# Fitting a minibinder to a Streptomyces sigma factor domain

An arginine stands beside a patch of leucines on our target, offering both a charge to pair with and a long flank to lie against. The target is a Streptomyces protein containing an RNA polymerase sigma factor 70 region 4 type 2 domain, and the binder has 66 residues. All structures and binding effects here are computed, with nothing measured.

Target sequence: MSAAADDPAPDPGGAEDACEREIEVLYAAFQPVVQRKATLAAAGHTQDAWDATQHAFIKAWEHLRRPDAPHVANWQGWLVKTAVRHVLFARRHDSSTVPLEDTDRPGDQVLLEDHVVLKETYQSTLDAIADLTERQRQALVLVHIAGCSTTEAARDMGVTNSTVRNLIHQARSRLTAATGEASDV

Starting binder: MSKREQRRRLERFGGKDPFDQLIAFLWFYSNNPDATEEEIRRFLEALKNGRFEEFLEERYPEEEEE

Backbone model:
């Protein structure tokens, strides 16, 4: 037994260091995209989007550490879907105690009036997403924001493809009416 | 995501349906965090004016043809 005592460098480190470097690359490349898509999925609740984004990268790191994990061909898609699914389905013990005002990132207000038209269109869309029923939002967001097929969305939601299509159709009417009424989308 | 992949995805939304145009806007906006407000405005105008394919060729040229 004492022969093994000379190896205190239980360095999983070669593999773990490589995983940490790869997660850093993924984060630098994809965090802004994942955050924006999670924000859309959360209907503008920035804290929920942040939590979901961090969750996705933690899951990516866990995935990279498993020697038998399936290969991921498209990390952006994988991360986005993971984050969006977290927003939509992981609300069991809702900790939405974060006030809405925390959603403001004032900094220097990103250009004063430069974003008036864009902000109105974007905000109207977020409001419309927030007004959808939970199932309408899930279907819309999974398919059109996260890029899931209707089959994937149906599986995630526990419904049929036909139901997903119907929910998206209903969501379409609400989004078109809300954004057309509030702006000239 | 590369510009070529973005172009391929955006071509799927190139119809005149207002819903498709809204989804294309959200997709472009969310996938281009470095886009300026002017670029996003041009995207919206191209969608509304039916010049979406011209926008795609200008913003996502098919391969360094220059």

That arginine, the target's R172, forms a salt bridge with binder D17. The binder's second helix runs across the site from there, while its third lies by target L118 and a neighboring loop. Each variant adds swaps to the template, the best design so far. Swapped residues always belong to the binder.

1. S30T+R41L. S30, on the second helix, hydrogen-bonds to target K37, while R41, on the third, has no steady partner. Predicted affinity stands above the template's. T30 keeps the bond and adds contact with target R36 and L40, and L41 meets target H115 and L118. Extra nonpolar contact probably helps, though neither swap is tested alone. Both carry forward.

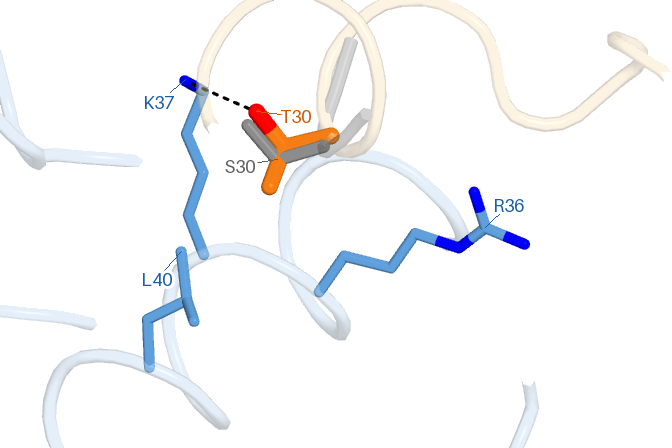
S30T beside target R36, K37 and L40, with the old side chain gray, the new one orange and target residues blue. Dashes in these pictures mark polar contacts in a single prediction; the description keeps to bonds found in a majority of the models.

2. F25H+L41Q. Second-helix F25 rests on target L118 and T121, and L41 shares L118. Modelled affinity falls sharply. H25 keeps those neighbors, but Q41 only grazes target D114 and the binder shifts. Polar side chains seem poorly suited to covering this leucine.

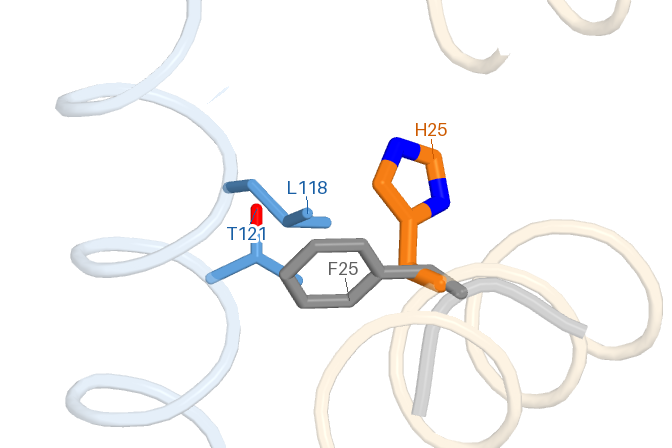
F25H with target L118 and T121.

3. F19L+P33T. F19, early in the second helix, contacts target L140, H144 and R172, and loop residue P33 lies on target P32 and V33. Predicted binding is far weaker than the template's. L19 touches target R172 and L175 but loses L140 and H144, while T33 keeps proline's partners and adds target R36. Leucine may lack the ring's reach, and the loop may miss proline's stiffness.

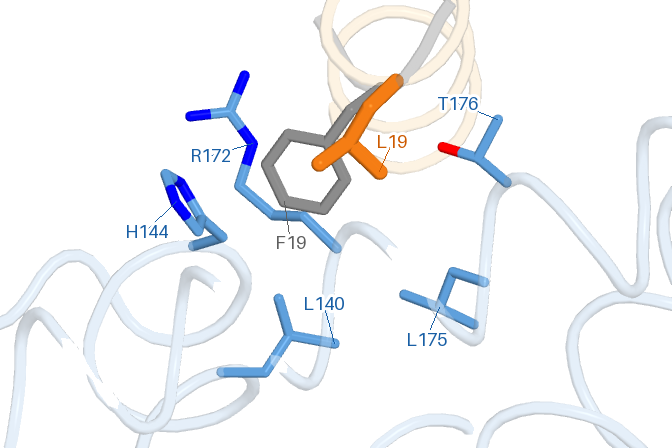
F19L among target L140, H144, R172 and L175.

4. N31Q+P33D. N31 ends the second helix with a hydrogen bond to target Q76, and P33 covers target P32 and V33. These swaps are expected to reduce affinity greatly. Q31 keeps the bond, but D33 loses V33, and binder E37 loses hydrogen bonds to the target's loop. A carboxylate is probably poor cover for this nonpolar spot.

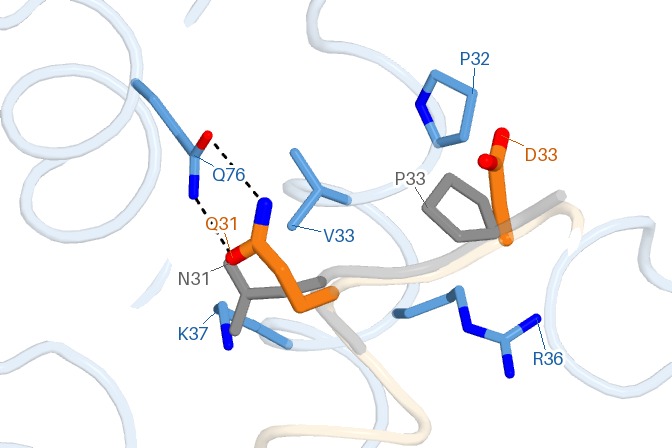
N31Q+P33D near target P32, V33 and Q76.

5. M1H+F19E. The terminal M1 only brushes target Q76, whereas F19 sits against target L140, H144 and R172. Computed affinity ends up far below the template's. No reliable bound structure emerges. Glutamate could in principle pair with R172, but it likely cannot replace the ring's broad surface.

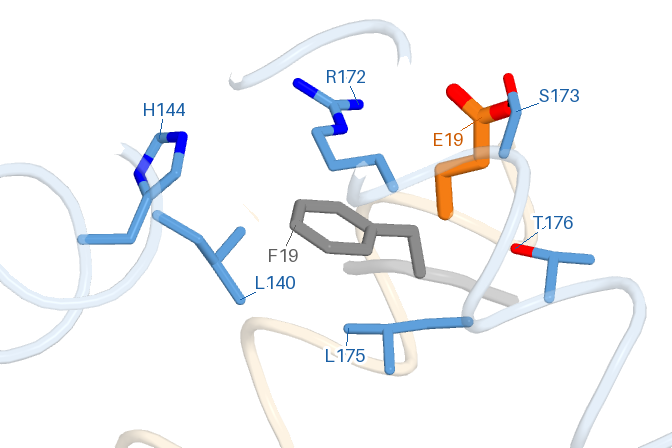
F19E with target L140, H144 and R172.

6. N32Q+E37W. Loop residue N32 skims target R36. E37, on the third helix, hydrogen-bonds to the backbone of target E113 and D114, despite D114's like charge. Predicted affinity drops steeply, and the binder's placement becomes uncertain. Tryptophan has no oxygen to accept backbone hydrogen bonds, which may outweigh any relief from repulsion.

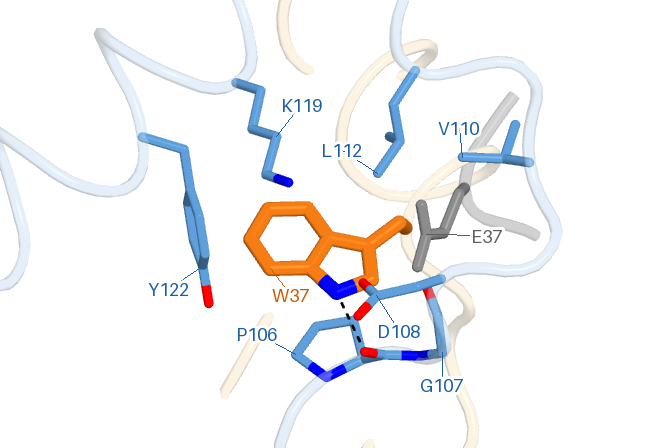
E37W with target V110, L112, K119 and Y122.

7. F25Q+P33A. F25 covers target L118 and T121, and P33 covers target P32 and V33. Binding is modelled as much weaker. Q25 gains a hydrogen bond to T121, but A33 leaves proline's partners and the binder moves. The new bond apparently cannot repay the lost nonpolar surface.

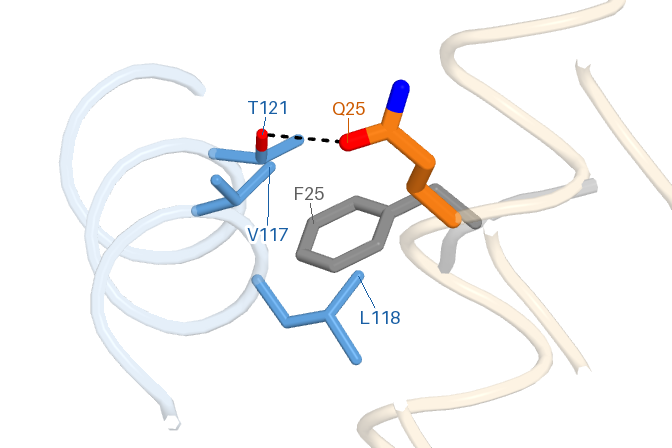
F25Q with target V117, L118 and T121.

8. E11L+Y29L. E11, on the first helix, has no lasting target contact. Second-helix Y29 touches target R36, L111, L112 and Y122, and its backbone hydrogen-bonds to R36. The pair is predicted to reduce affinity. L11 finds no partner, while L29 keeps the backbone bond and Y122 but trades the other packing for target V110. Leucine probably spans this space less well.

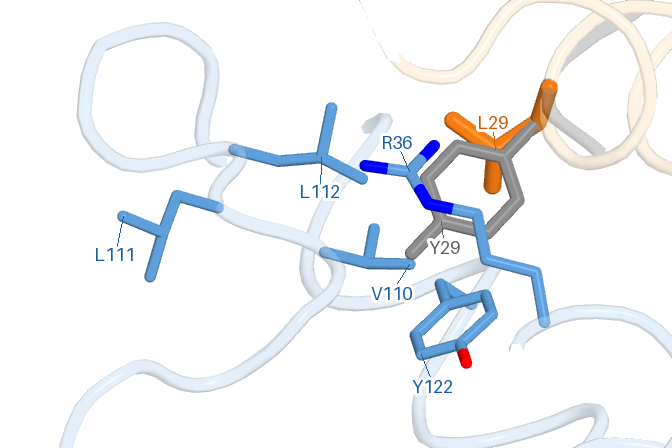
Y29L among target R36, V110, L111, L112 and Y122.

9. F19K+N31D. F19 lies against target L140, H144 and R172, and N31 bonds to target Q76. Predicted affinity sits well below the template's, with no trustworthy binding geometry. Lysine would bring positive charge near R172, and aspartate cannot donate a side-chain hydrogen bond, so either could contribute.

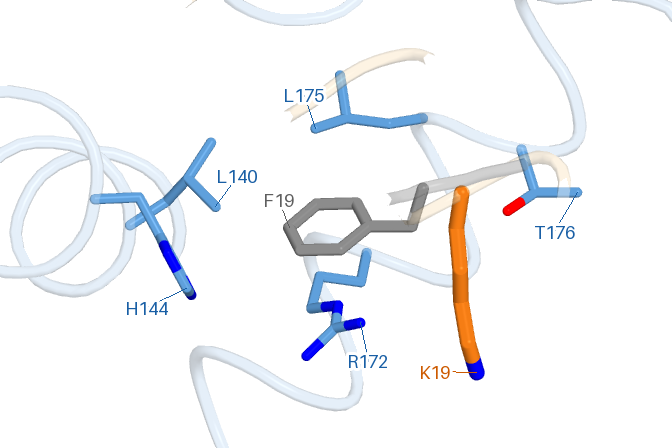
F19K with target L140, H144 and R172.

10. T30L+E37N. T30 nestles against target R36, K37 and L40, bonding to K37, while E37 holds the target loop's backbone. Computed affinity falls a long way, and no convincing complex forms. Leucine lacks threonine's hydroxyl, and asparagine may be too short to reach the loop.

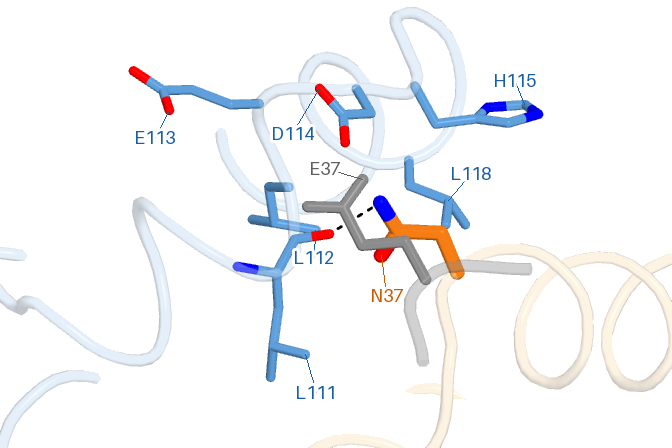
E37N beside the target loop from L111 to H115.

11. N31A+N32L. N31 bonds to target Q76, and N32 lightly touches target R36. Binding is predicted to be far weaker, with the binder's position unresolved. Both amides disappear, possibly costing the Q76 bond and disturbing the turn out of the helix.

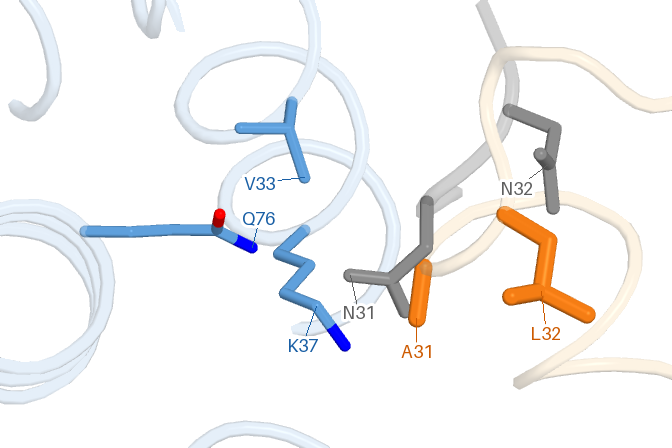
N31A+N32L near target V33, K37 and Q76.

12. F19T+N32D. F19 bridges target L140, H144 and R172, while N32 sits at the edge of target R36. Together these swaps should, by computation, cut affinity severely. The model offers no dependable contacts, but threonine is plausibly too small to do the ring's job.

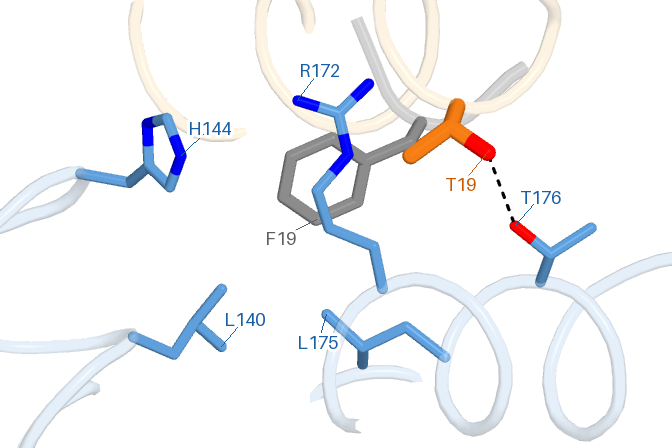
F19T with target L140, H144 and R172.

13. F19L+L26F. F19 meets target L140, H144 and R172, and L26, midway along the same helix, meets target L40 and T125. Modelled affinity lands far below the template's, without a settled arrangement. Moving the ring down the helix may leave a gap at 19 and crowding at 26.

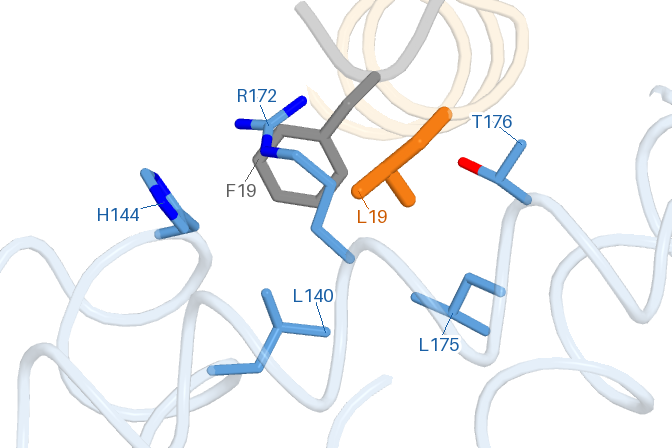
F19L with target L140, H144, R172 and L175.

14. L22Y+L26I. Second-helix L22 rests on target L175 and T179, and L26 on target L40 and T125. Predicted affinity falls heavily. Yet Y22 keeps its partners and adds hydrogen bonds to target S124 and T179, while I26 retains both neighbors. The contacts do not explain this loss.

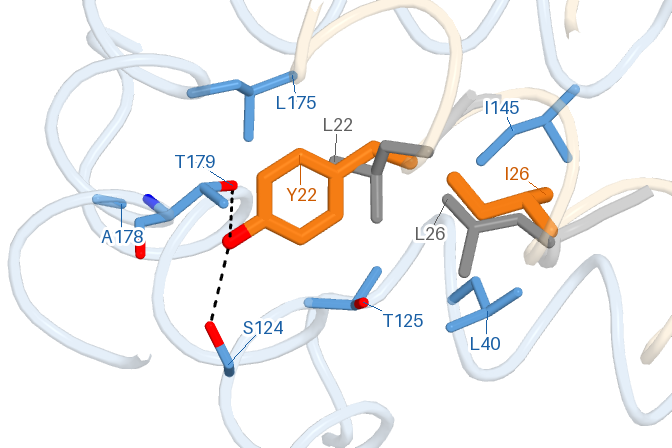
L22Y+L26I among target L40, S124, T125, L175 and T179.

15. Y29K+N32V. Y29 lies among target R36, L111, L112 and Y122, with N32 just reaching R36. Computed binding is much weaker, and the docking is unreliable. Lysine would remove the ring and put a like charge near R36, both plausible penalties.

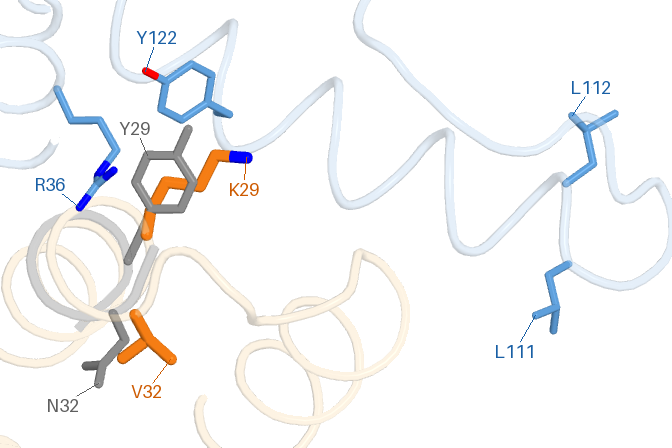
Y29K with target R36, L111, L112 and Y122.

16. L44F+F52Y. Third-helix L44 touches target L118, while F52, on the fourth helix, has no steady target contact. The pair is predicted to boost affinity. F44 spreads over target V117, L118 and T121, and binder I40 gains target L112. Y52 still has no partner, so the broader ring at 44 is the likelier cause, though it is not isolated. Both swaps join the template.

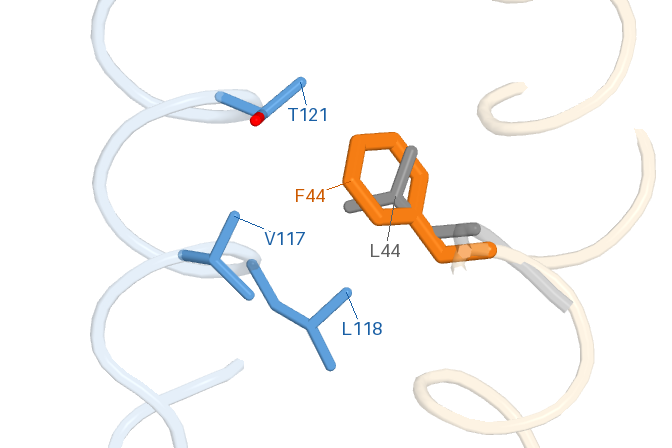
L44F with target V117, L118 and T121.

17. Q21K+F44L. Q21, on the second helix, makes no steady target contact, and F44 covers target V117, L118 and T121. Predicted affinity stands far below the new template's. K21 finds no partner, L44 only skims L118 and T121, and the binder shifts, loosening E37's hold on the target loop. The ring may steady the third helix, though K21 could matter too.

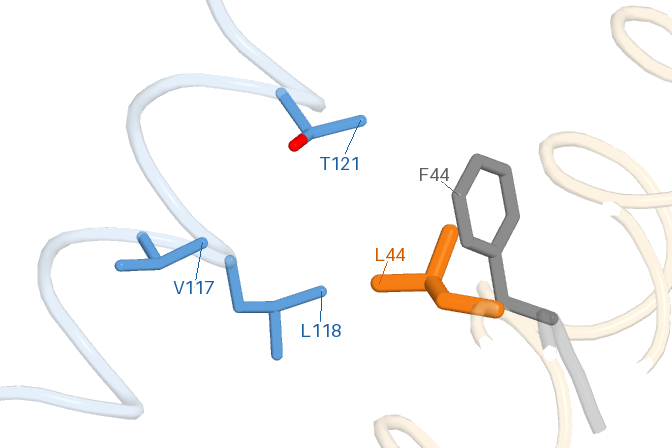
F44L with target V117, L118 and T121.

18. Y29L+F44L. Y29 now contacts target R36, L112 and Y122, with an added hydrogen bond to R36, and F44 covers target V117, L118 and T121. Modelled affinity falls. L29 keeps only its backbone bond to R36 and sits against target V110 and Y122, while L44 hardly reaches L118. Both leucines seem to cover less than the rings did.

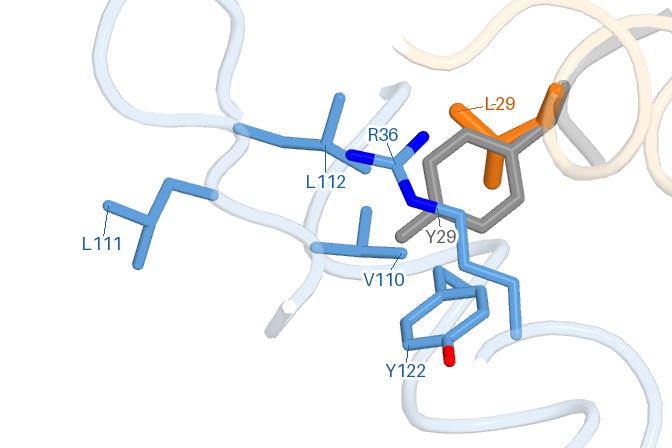
Y29L beside target R36, V110, L112 and Y122.

The best design overall is variant 16, carrying S30T+R41L+L44F+F52Y. It has a confidently modelled interface and is predicted to bind far better than the start.

Final binder: MSKREQRRRLERFGGKDPFDQLIAFLWFYTNNPDATEEEILRFFEALKNGRYEEFLEERYPEEEEE

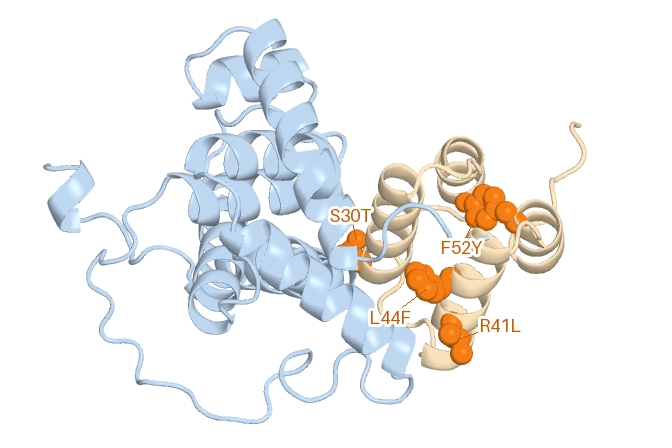
The final complex, with the target pale blue, the binder pale orange and side chains that differ from the start as orange spheres.

What does this target want? Paired swaps leave individual roles inferred, but the predictions favor aromatic rings at four binder positions: F19 against target L140, H144 and R172, Y29 between target R36 and Y122, and F25 and F44 on target L118 and T121. They favor leucines at 22, 26 and 41, with L41 adding cover around target L118, and proline at 33 against target P32 and V33.

The favored polar contacts pair binder T30 with target K37, binder N31 with target Q76, and binder E37 with the backbone of the target's loop. Binder D17 keeps its salt bridge to target R172, though it is never varied. The predictions argue against shrinking the rings, putting polar or charged side chains on the nonpolar patches, enlarging 22 or 26, and altering the turn from 31 to 33. They also caution against removing E37 merely because a like charge sits nearby.